Mutating a helical minibinder against UPF0235 protein CL471_04805

Target sequence, from an Acidobacteriota bacterium: MSANDQRPEQIGVVDTPTGAMLSVHAVPRAGRSRVSGVRDGRVLVRLAAAPVDGDANRELIDLLSGILKTPQTRIRLVRGHSSRRKRLLIEGLSAAAVAQRLAGALVDRV

Starting binder sequence, 81 residues: SFLRIVLRQLARHLSAAKKRDKYVEIGGRRFRVKKVRKIYRMHKRGQLLTMKEYEFFLDLLDGLDAEEEAREAEQGEEAEQ

Here is the predicted structure of the unmutated complex.
């Protein structure tokens, strides 16, 4: 897979009437939180906190806020509060913009 | 690829439903076949969903997620990196 295969239809992001919905697969007990890839139409995210509690959800929203350059108040977890599979609404950004910013984060990871 | 994967899964469920069925079961949840078919067709045609239609689509995704979670539990797999 080339590094440029991070188009919206390839990384769990779709347009919504008010922004975009992002589908995430959270990997528990990772070291530093980061976006680390795409698996089965979901963005793979490594979180330091276990995905079953509020700390992981806050960590995820904080990470995405930084990557997407979007205030945390515009990022809402709508599914998977206690699950590895999470879905978030990102208000005010298109799926293409979200995908482009996530692709940048994937390129920069170690 | 995400939308393509989802639409393929919805098509499989719709194809398994009999003509007389009013409901299809996805991930232990029941959905009216007419609504699932409508959402499927709208996405296939590139049509914009209203917010209400989008909320129904999220419910469909919840059902598909539950099926995948069930399959993973049966396989005994943990996600590995």
């Amino acid at each position: 897979m080339s590094a440029n295969d991070q188009r919206p239809e390839q990384i769990g992001v779709v347009d919504t009437p008010t922004g975009a919905m992002l589908s995430v697969h959270a990997v528990p007990r990772a070291g530093r939180s980061r976006v680390s890839g795409v698996r089965d139409g979901r963005v793979l995210v490594r979180l330091a906190a276990a995905p079953v509690d509020g700390d992981a959800n806050r960590e995820l929203i904080d990470l995405l806020s930084g990557i997407l350059k979007t205030p945390q108040t515009r990022i809402r977890l709508v599914r998977g509060h206690s699950s590895r599979r999470k879905r978030l609404l990102i208000e005010g950004l298109s799926a293409a913009a979200v995908a482009q910013r996530l692709a940048g984060a994937l390129v920069d990871r170690v | 690829s995400f939308l393509r994967i989802v639409l393929r899964q919805l098509a499989r469920h719709l194809s398994a439903a009999k003509k007389r069925d009013k409901y299809v079961e996805i991930g232990g949840r029941r959905f009216r076949v007419k609504k699932v078919r409508k959402i499927y067709r709208m996405h296939k045609r590139g049509q914009l969903l209203t917010m209400k239609e989008y909320e129904f689509f999220l419910d469909l995704l919840d059902g598909l997620d539950a099926e995948e979670e069930a399959r993973e539990a049966e396989q005994g797999e943990e996600a590995e990196q």

The site combines a largely nonpolar patch on the target (Gly12, Val14, Pro17, Met21, Leu89) with a group of arginines (Arg42, Arg79, Arg85, Arg87). The binder meets it with Phe2 in helix 1 and with the hydrophobic and acidic side chains of helix 3. All structures and outcomes here are computed, and none has been checked by experiment. Each variant is compared with the template, the best design up to that point.

1. Glu78→Ile, Glu80→Gln and Gln81→Ala alter the binder's C-terminal tail, where only Glu80 grazes the target, at Arg39. The set is predicted to be neutral, and the starting design remains the template. None of the new residues makes a lasting contact, which probably explains the indifference.

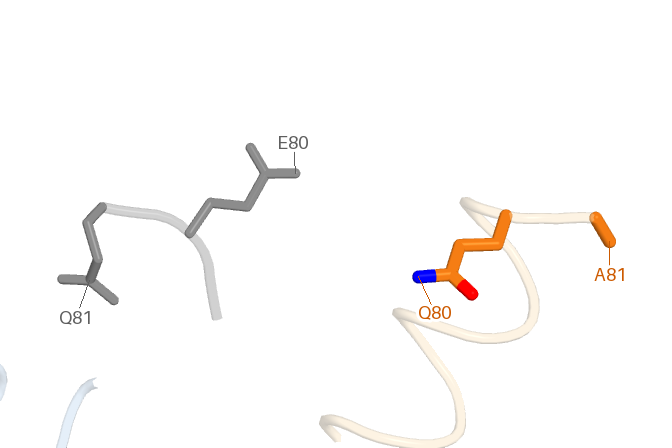
Glu80→Gln and Gln81→Ala, with the old binder laid onto the new pose and no target residue near enough to draw; close-ups show old side chains in gray, new ones in orange and target residues in blue. Each close-up shows one of several predicted models, with close polar atoms joined by dashes; only those that persist from model to model count as bonds in the text.

2. Leu61→Phe enlarges a helix 3 residue that rests against the target's Met21 and Arg87. The variant ranks worse and is set aside. It cannot be placed on the target with confidence, so its contacts are unknown; the rigid ring may fit poorly in the space leucine occupies.

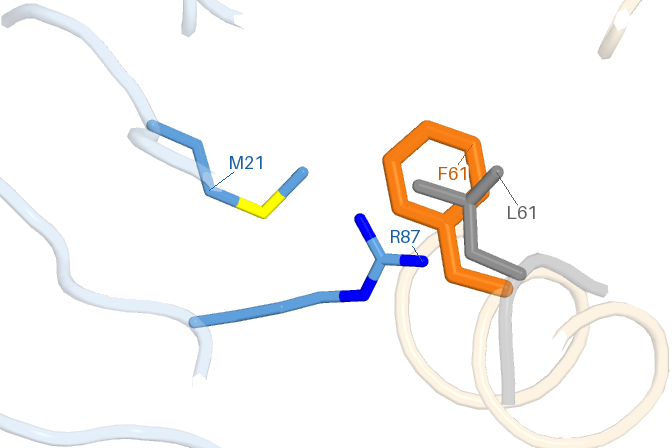
Leu61→Phe, shown with target Met21 and Arg87.

3. Ser1→Lys, Leu58→Lys and Glu68→Asp come together. Ser1 brushes the target's Gln10, Leu58 lies on Met21, and Glu68 forms salt bridges with Arg42 and Arg85 while sitting near Asp40. The combination is predicted to be deleterious, so the template stands. No reliable pose emerges. A positive charge on Met21, close to the arginines, is a plausible cause, but the three effects cannot be separated.

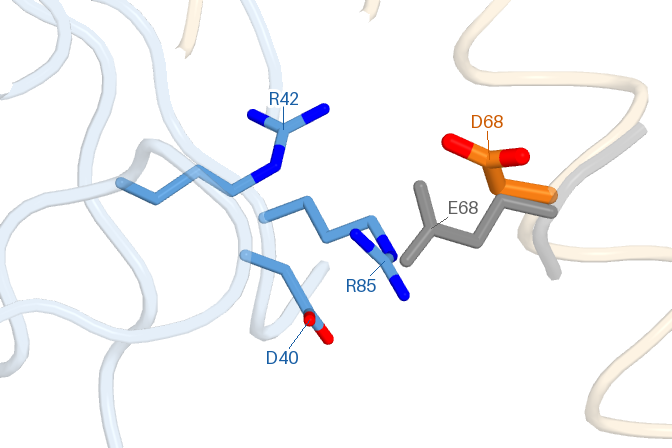
Glu68→Asp, shown with target Asp40, Arg42 and Arg85.

4. His43→Leu and Lys44→Ala in helix 2 accompany Gln81→Trp at the C-terminus. None of the old residues engages the target steadily. This variant ranks better and becomes the template. Leu43 and Ala44 stay off the interface, but Trp81 settles against the target's Ala26, Pro28, Pro51, Ala56, Ser82, Ser83, Arg84 and Lys86. The broad indole ring suits a surface of prolines and alanines and likely anchors the tail, although the helix 2 mutations may also contribute.

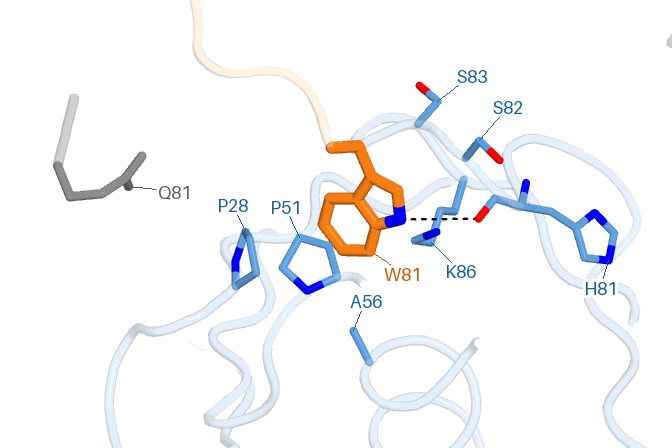
Gln81→Trp, with the old binder laid onto the new pose, shown with target Pro28, Pro51, Ala56, His81, Ser82, Ser83 and Lys86.

5. Leu61→Val, Asp62→Glu and Glu68→Asp are chemically conservative changes in helix 3. Leu61 contacts the target's Met21 and Arg87, Asp62 pairs with Arg79, and Glu68 pairs with Arg85. Together they are predicted to destabilize the complex severely, and they are dropped. The binding geometry becomes uncertain. Since every charge is preserved, side-chain length and shape seem to matter here, though no one mutation can be blamed.

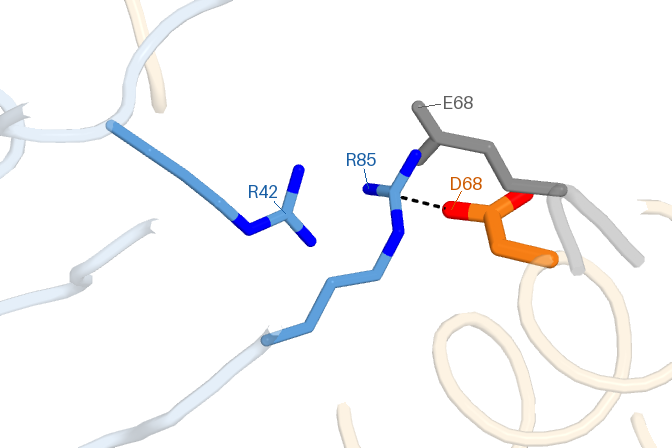
Glu68→Asp, shown with target Arg42 and Arg85.

6. Tyr54→Leu replaces a helix 3 aromatic that leans on the target's Thr16, Pro17 and Met21. The mutation is predicted to be strongly beneficial and joins the template. Leu54 touches only Thr16, while the binder's Leu58 gains contact with Arg87. The smaller side chain may let the helix seat more comfortably, so that less contact at one position buys a better fit nearby.

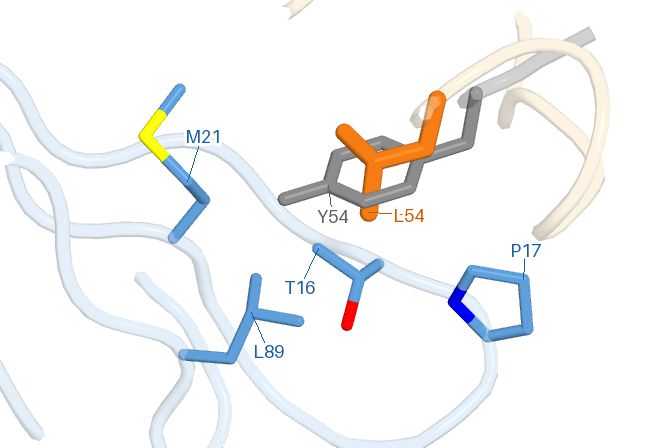
Tyr54→Leu, shown with target Thr16, Pro17, Met21 and Leu89.

7. Phe2→Ile, Leu48→Met and Glu69→Pro span the interface. Phe2 covers the target's Gly12, Val14, Ser23 and Gly41 and makes a backbone hydrogen bond with Glu9; Leu48, in a loop, lies on Asp15 and Thr16; Glu69 pairs with Arg85. The variant ranks worse and is not kept. Met48 adds Pro17, but Ile2 retains only the glycines, Pro69 has no partner, and the binder's Asp65 no longer rests on Arg85. Both the missing ring and a proline inside helix 3 could be responsible.

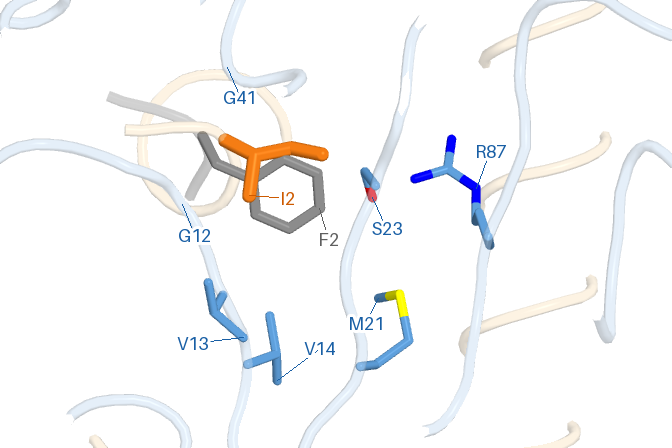
Phe2→Ile, shown with target Gly12, Val13, Val14, Met21, Ser23, Gly41 and Arg87.

8. Ser1→Tyr, Leu3→Ile and Glu80→Asp modify both ends of the binder. Ser1 touches the target's Glu9 and Gln10, Leu3 sits on Val14, and Glu80 now forms a salt bridge with Arg29. The mutations are predicted to destabilize the complex, leaving the template in place. Ile3 keeps Val14, Tyr1 keeps only Gln10, and Asp80 loses Arg29, perhaps because it is too short. Either loss could account for the result.

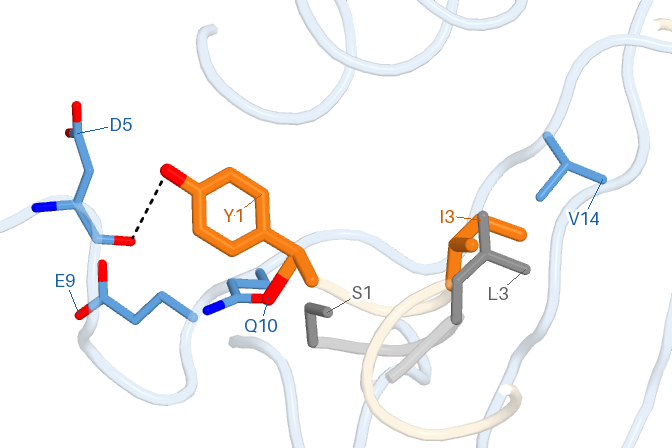
Ser1→Tyr and Leu3→Ile, shown with target Asp5, Glu9, Gln10 and Val14.

9. Leu48→Lys, Leu58→Ala and Glu69→Asp are combined. Leu48 contacts the target's Asp15 and Thr16, Leu58 nestles among Met21, Val78, Arg79 and Arg87, and Glu69 pairs with Arg85. This variant ranks far worse and is discarded. Asp69 preserves its salt bridge, but Lys48 disengages and Ala58 reaches only Met21. The binder's Phe2 and Leu3 also leave Val14, and Ile5 leaves Asp40. New contacts from its Leu54, Phe57 and Asp62 apparently cannot make up for the lost hydrophobic packing.

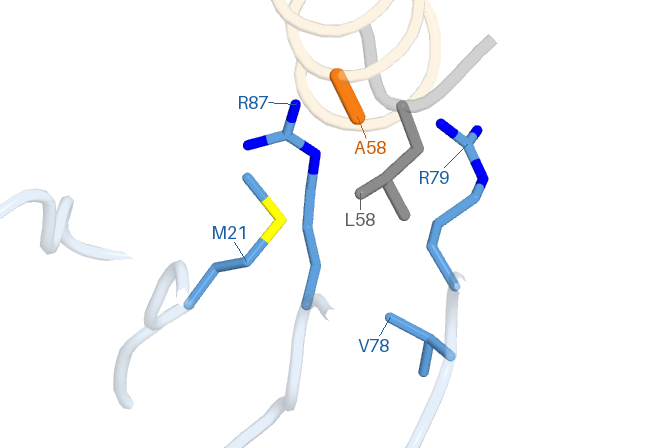
Leu58→Ala, shown with target Met21, Val78, Arg79 and Arg87.

10. Leu61→Asp puts an acid where leucine lies against the target's Arg87. The prediction is strongly deleterious, and Leu61 stays. Asp61 does form a salt bridge with Arg87, but the binder's Leu58 loses that arginine, and its Asp65 trades a bridge with Arg42 for one with Arg85. Arginine has a nonpolar stem as well as a charged tip, and leucine's fit along it seems worth more than another ion pair.

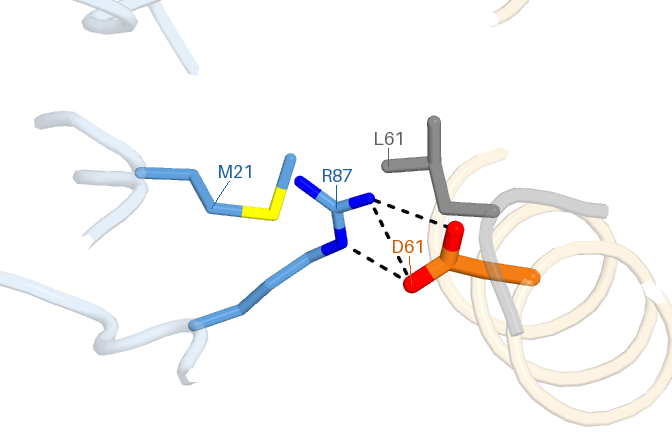
Leu61→Asp, shown with target Met21 and Arg87.

11. Leu54→Phe, Glu80→Ser and Trp81→Gln change helix 3 and the tail. Leu54 touches the target's Thr16, Glu80 pairs with Arg29, and Trp81 occupies the patch around Pro28 and Pro51. A large destabilization is predicted, so the template is unchanged. Both tail residues lose hold of the target. Phe54 adds Met21 and Leu89, but the binder's Leu58 loses Arg87, a contact it also lacked with Tyr54. The released tail and the restored ring may both be costly.

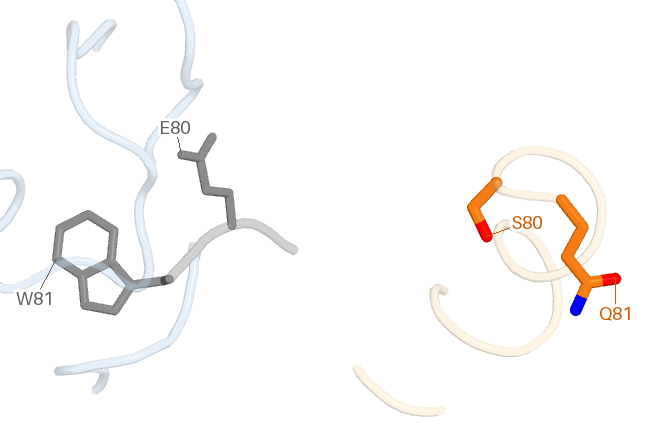
Trp81→Gln and Glu80→Ser, with the old binder laid onto the new pose and no target residue near enough to draw.

12. Asp62→Arg reverses the charge of the helix 3 residue that pairs with the target's Arg79. On its own this mutation ranks far worse, and it is rejected. No dependable pose is found. The likely reason is that a salt bridge gives way to repulsion from a bulky cation on an already basic surface.

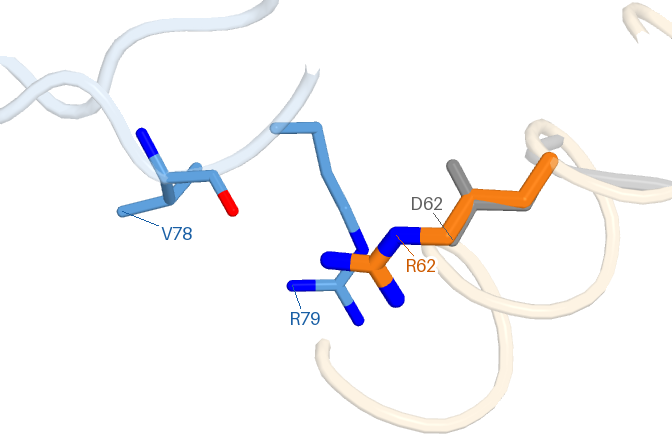
Asp62→Arg, with the variant laid onto the earlier design's pose, shown with target Val78 and Arg79.

13. Phe2→Lys replaces the residue that covers the target's Gly12, Val14, Ser23 and Gly41 and bonds to the Glu9 backbone. It is predicted to be highly deleterious, and Phe2 is retained. Lys2 gives up all those contacts and touches only Gln10, while the binder's Ala79 gains a backbone hydrogen bond to Arg84. Glycines leave a shallow surface that a flat ring can cover, probably much better than a flexible, charged chain.

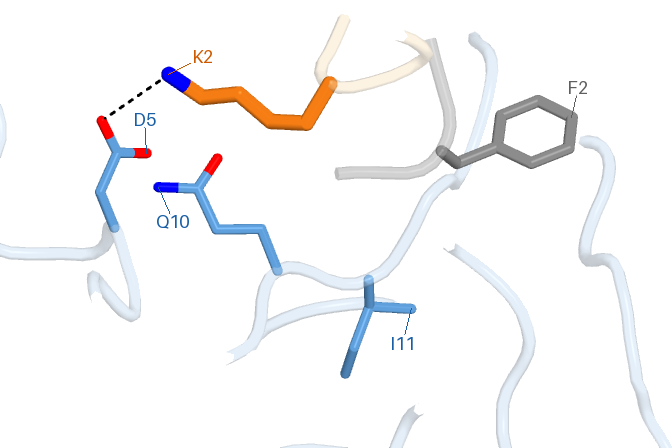
Phe2→Lys, with the old binder laid onto the new pose, shown with target Asp5, Gln10 and Ile11.

14. Leu54→Ile, Glu55→Asp and Leu61→Ile make small changes along helix 3, where the old residues respectively touch the target's Thr16, skim Arg79 and lie on Arg87. The variant ranks far worse and is not adopted. All three positions keep their partners, so the contacts do not explain the drop. One possibility is that isoleucine and aspartate support a helix less well than leucine and glutamate.

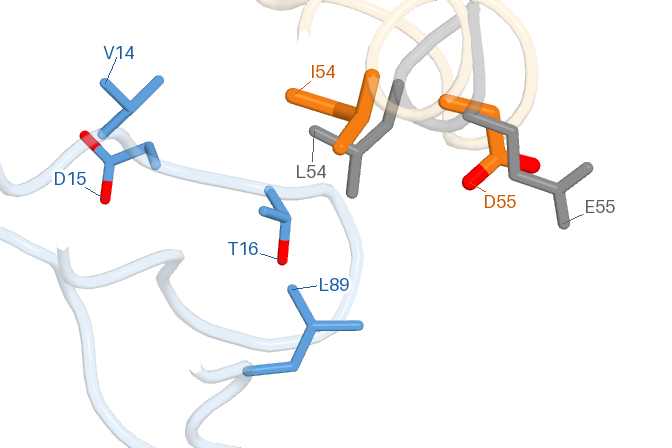
Leu54→Ile and Glu55→Asp, shown with target Val14, Asp15, Thr16 and Leu89.

15. Phe57→Glu swaps out a helix 3 ring that only just reaches the target's Met21. The complex is predicted to be greatly destabilized, and the template keeps Phe57. Glu57 makes no persistent contact, and the binder's Leu3 loses Val14. So little direct contact hardly explains the result; Phe57 may instead support the binder's own packing and help position helix 1.

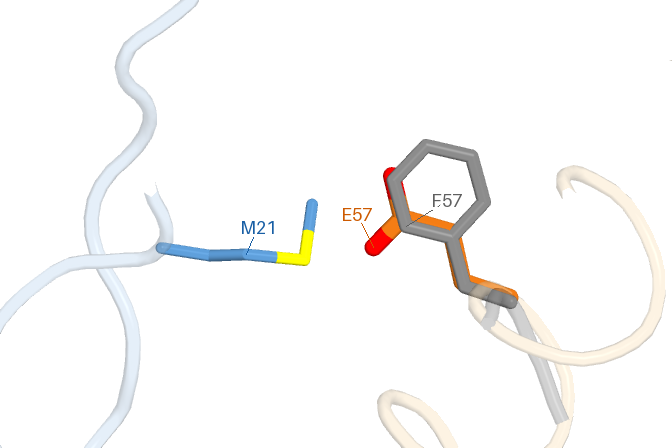
Phe57→Glu, shown with target Met21.

16. Phe2→Ile is combined with Glu68→Arg and Glu78→Leu. Phe2 covers the target patch around Val14, Glu68 pairs with Arg85 near the like-charged Asp40, and Glu78 is free of the target. The variant ranks worse and is not carried forward. Ile2 again holds only the glycines, and Leu78 finds no partner. Arg68 bridges to Asp40 but faces Arg42 and Arg85, while the binder's Leu3, Leu58 and Asp65 lose packing and its Leu61 gains Met21. The missing ring and the new repulsion are both plausible causes.

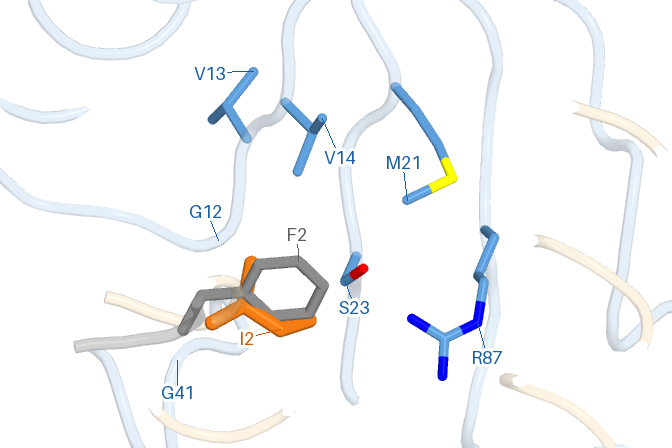
Phe2→Ile, shown with target Gly12, Val13, Val14, Met21, Ser23, Gly41 and Arg87.

The best design is variant 6, which carries His43→Leu, Lys44→Ala, Tyr54→Leu and Gln81→Trp. It ranks far better than the start, and its interface is predicted with confidence.

Final binder sequence: SFLRIVLRQLARHLSAAKKRDKYVEIGGRRFRVKKVRKIYRMLARGQLLTMKELEFFLDLLDGLDAEEEAREAEQGEEAEW

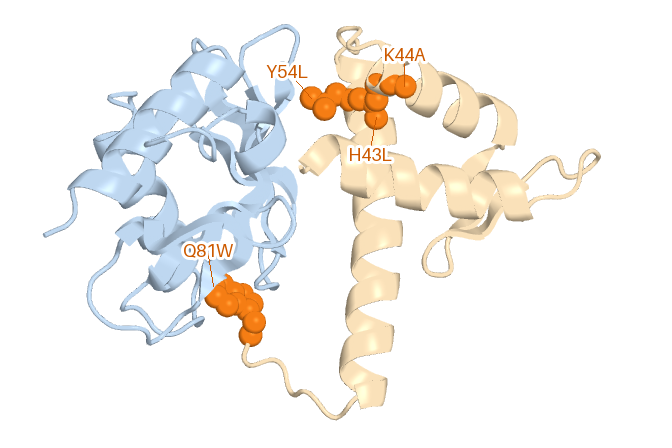
The final complex, with the target in pale blue, the binder in pale orange and the side chains that differ from the start as orange spheres.

Against this target, the predictions favor a hydrophobic center bordered by acids and held at both ends. At binder position 2 they favor phenylalanine over the target's Gly12, Val14 and Gly41. In helix 3 they favor leucine rather than tyrosine at 54, phenylalanine at 57, and leucines at 58 and 61 against the surface formed by Met21 and Arg87. The binder's Asp59 and Asp62 meet the target's Arg79, Asp65 meets Arg42 and Arg87, and Glu68, Glu69 and Glu72 meet Arg85, although only Asp62 among these acids is tested alone. In the tail, the preferred arrangement has Trp81 on the target's Pro28 and Pro51 patch and Glu80 reaching Arg29, with support only from combined mutations.

The predictions disfavor charges at binder positions 2, 57 and 61, even where a salt bridge forms, as well as a ring at 61 and a positive charge facing the target's Arg79. Grouped mutations also argue for caution with proline, β-branched residues and shortened acids along helix 3.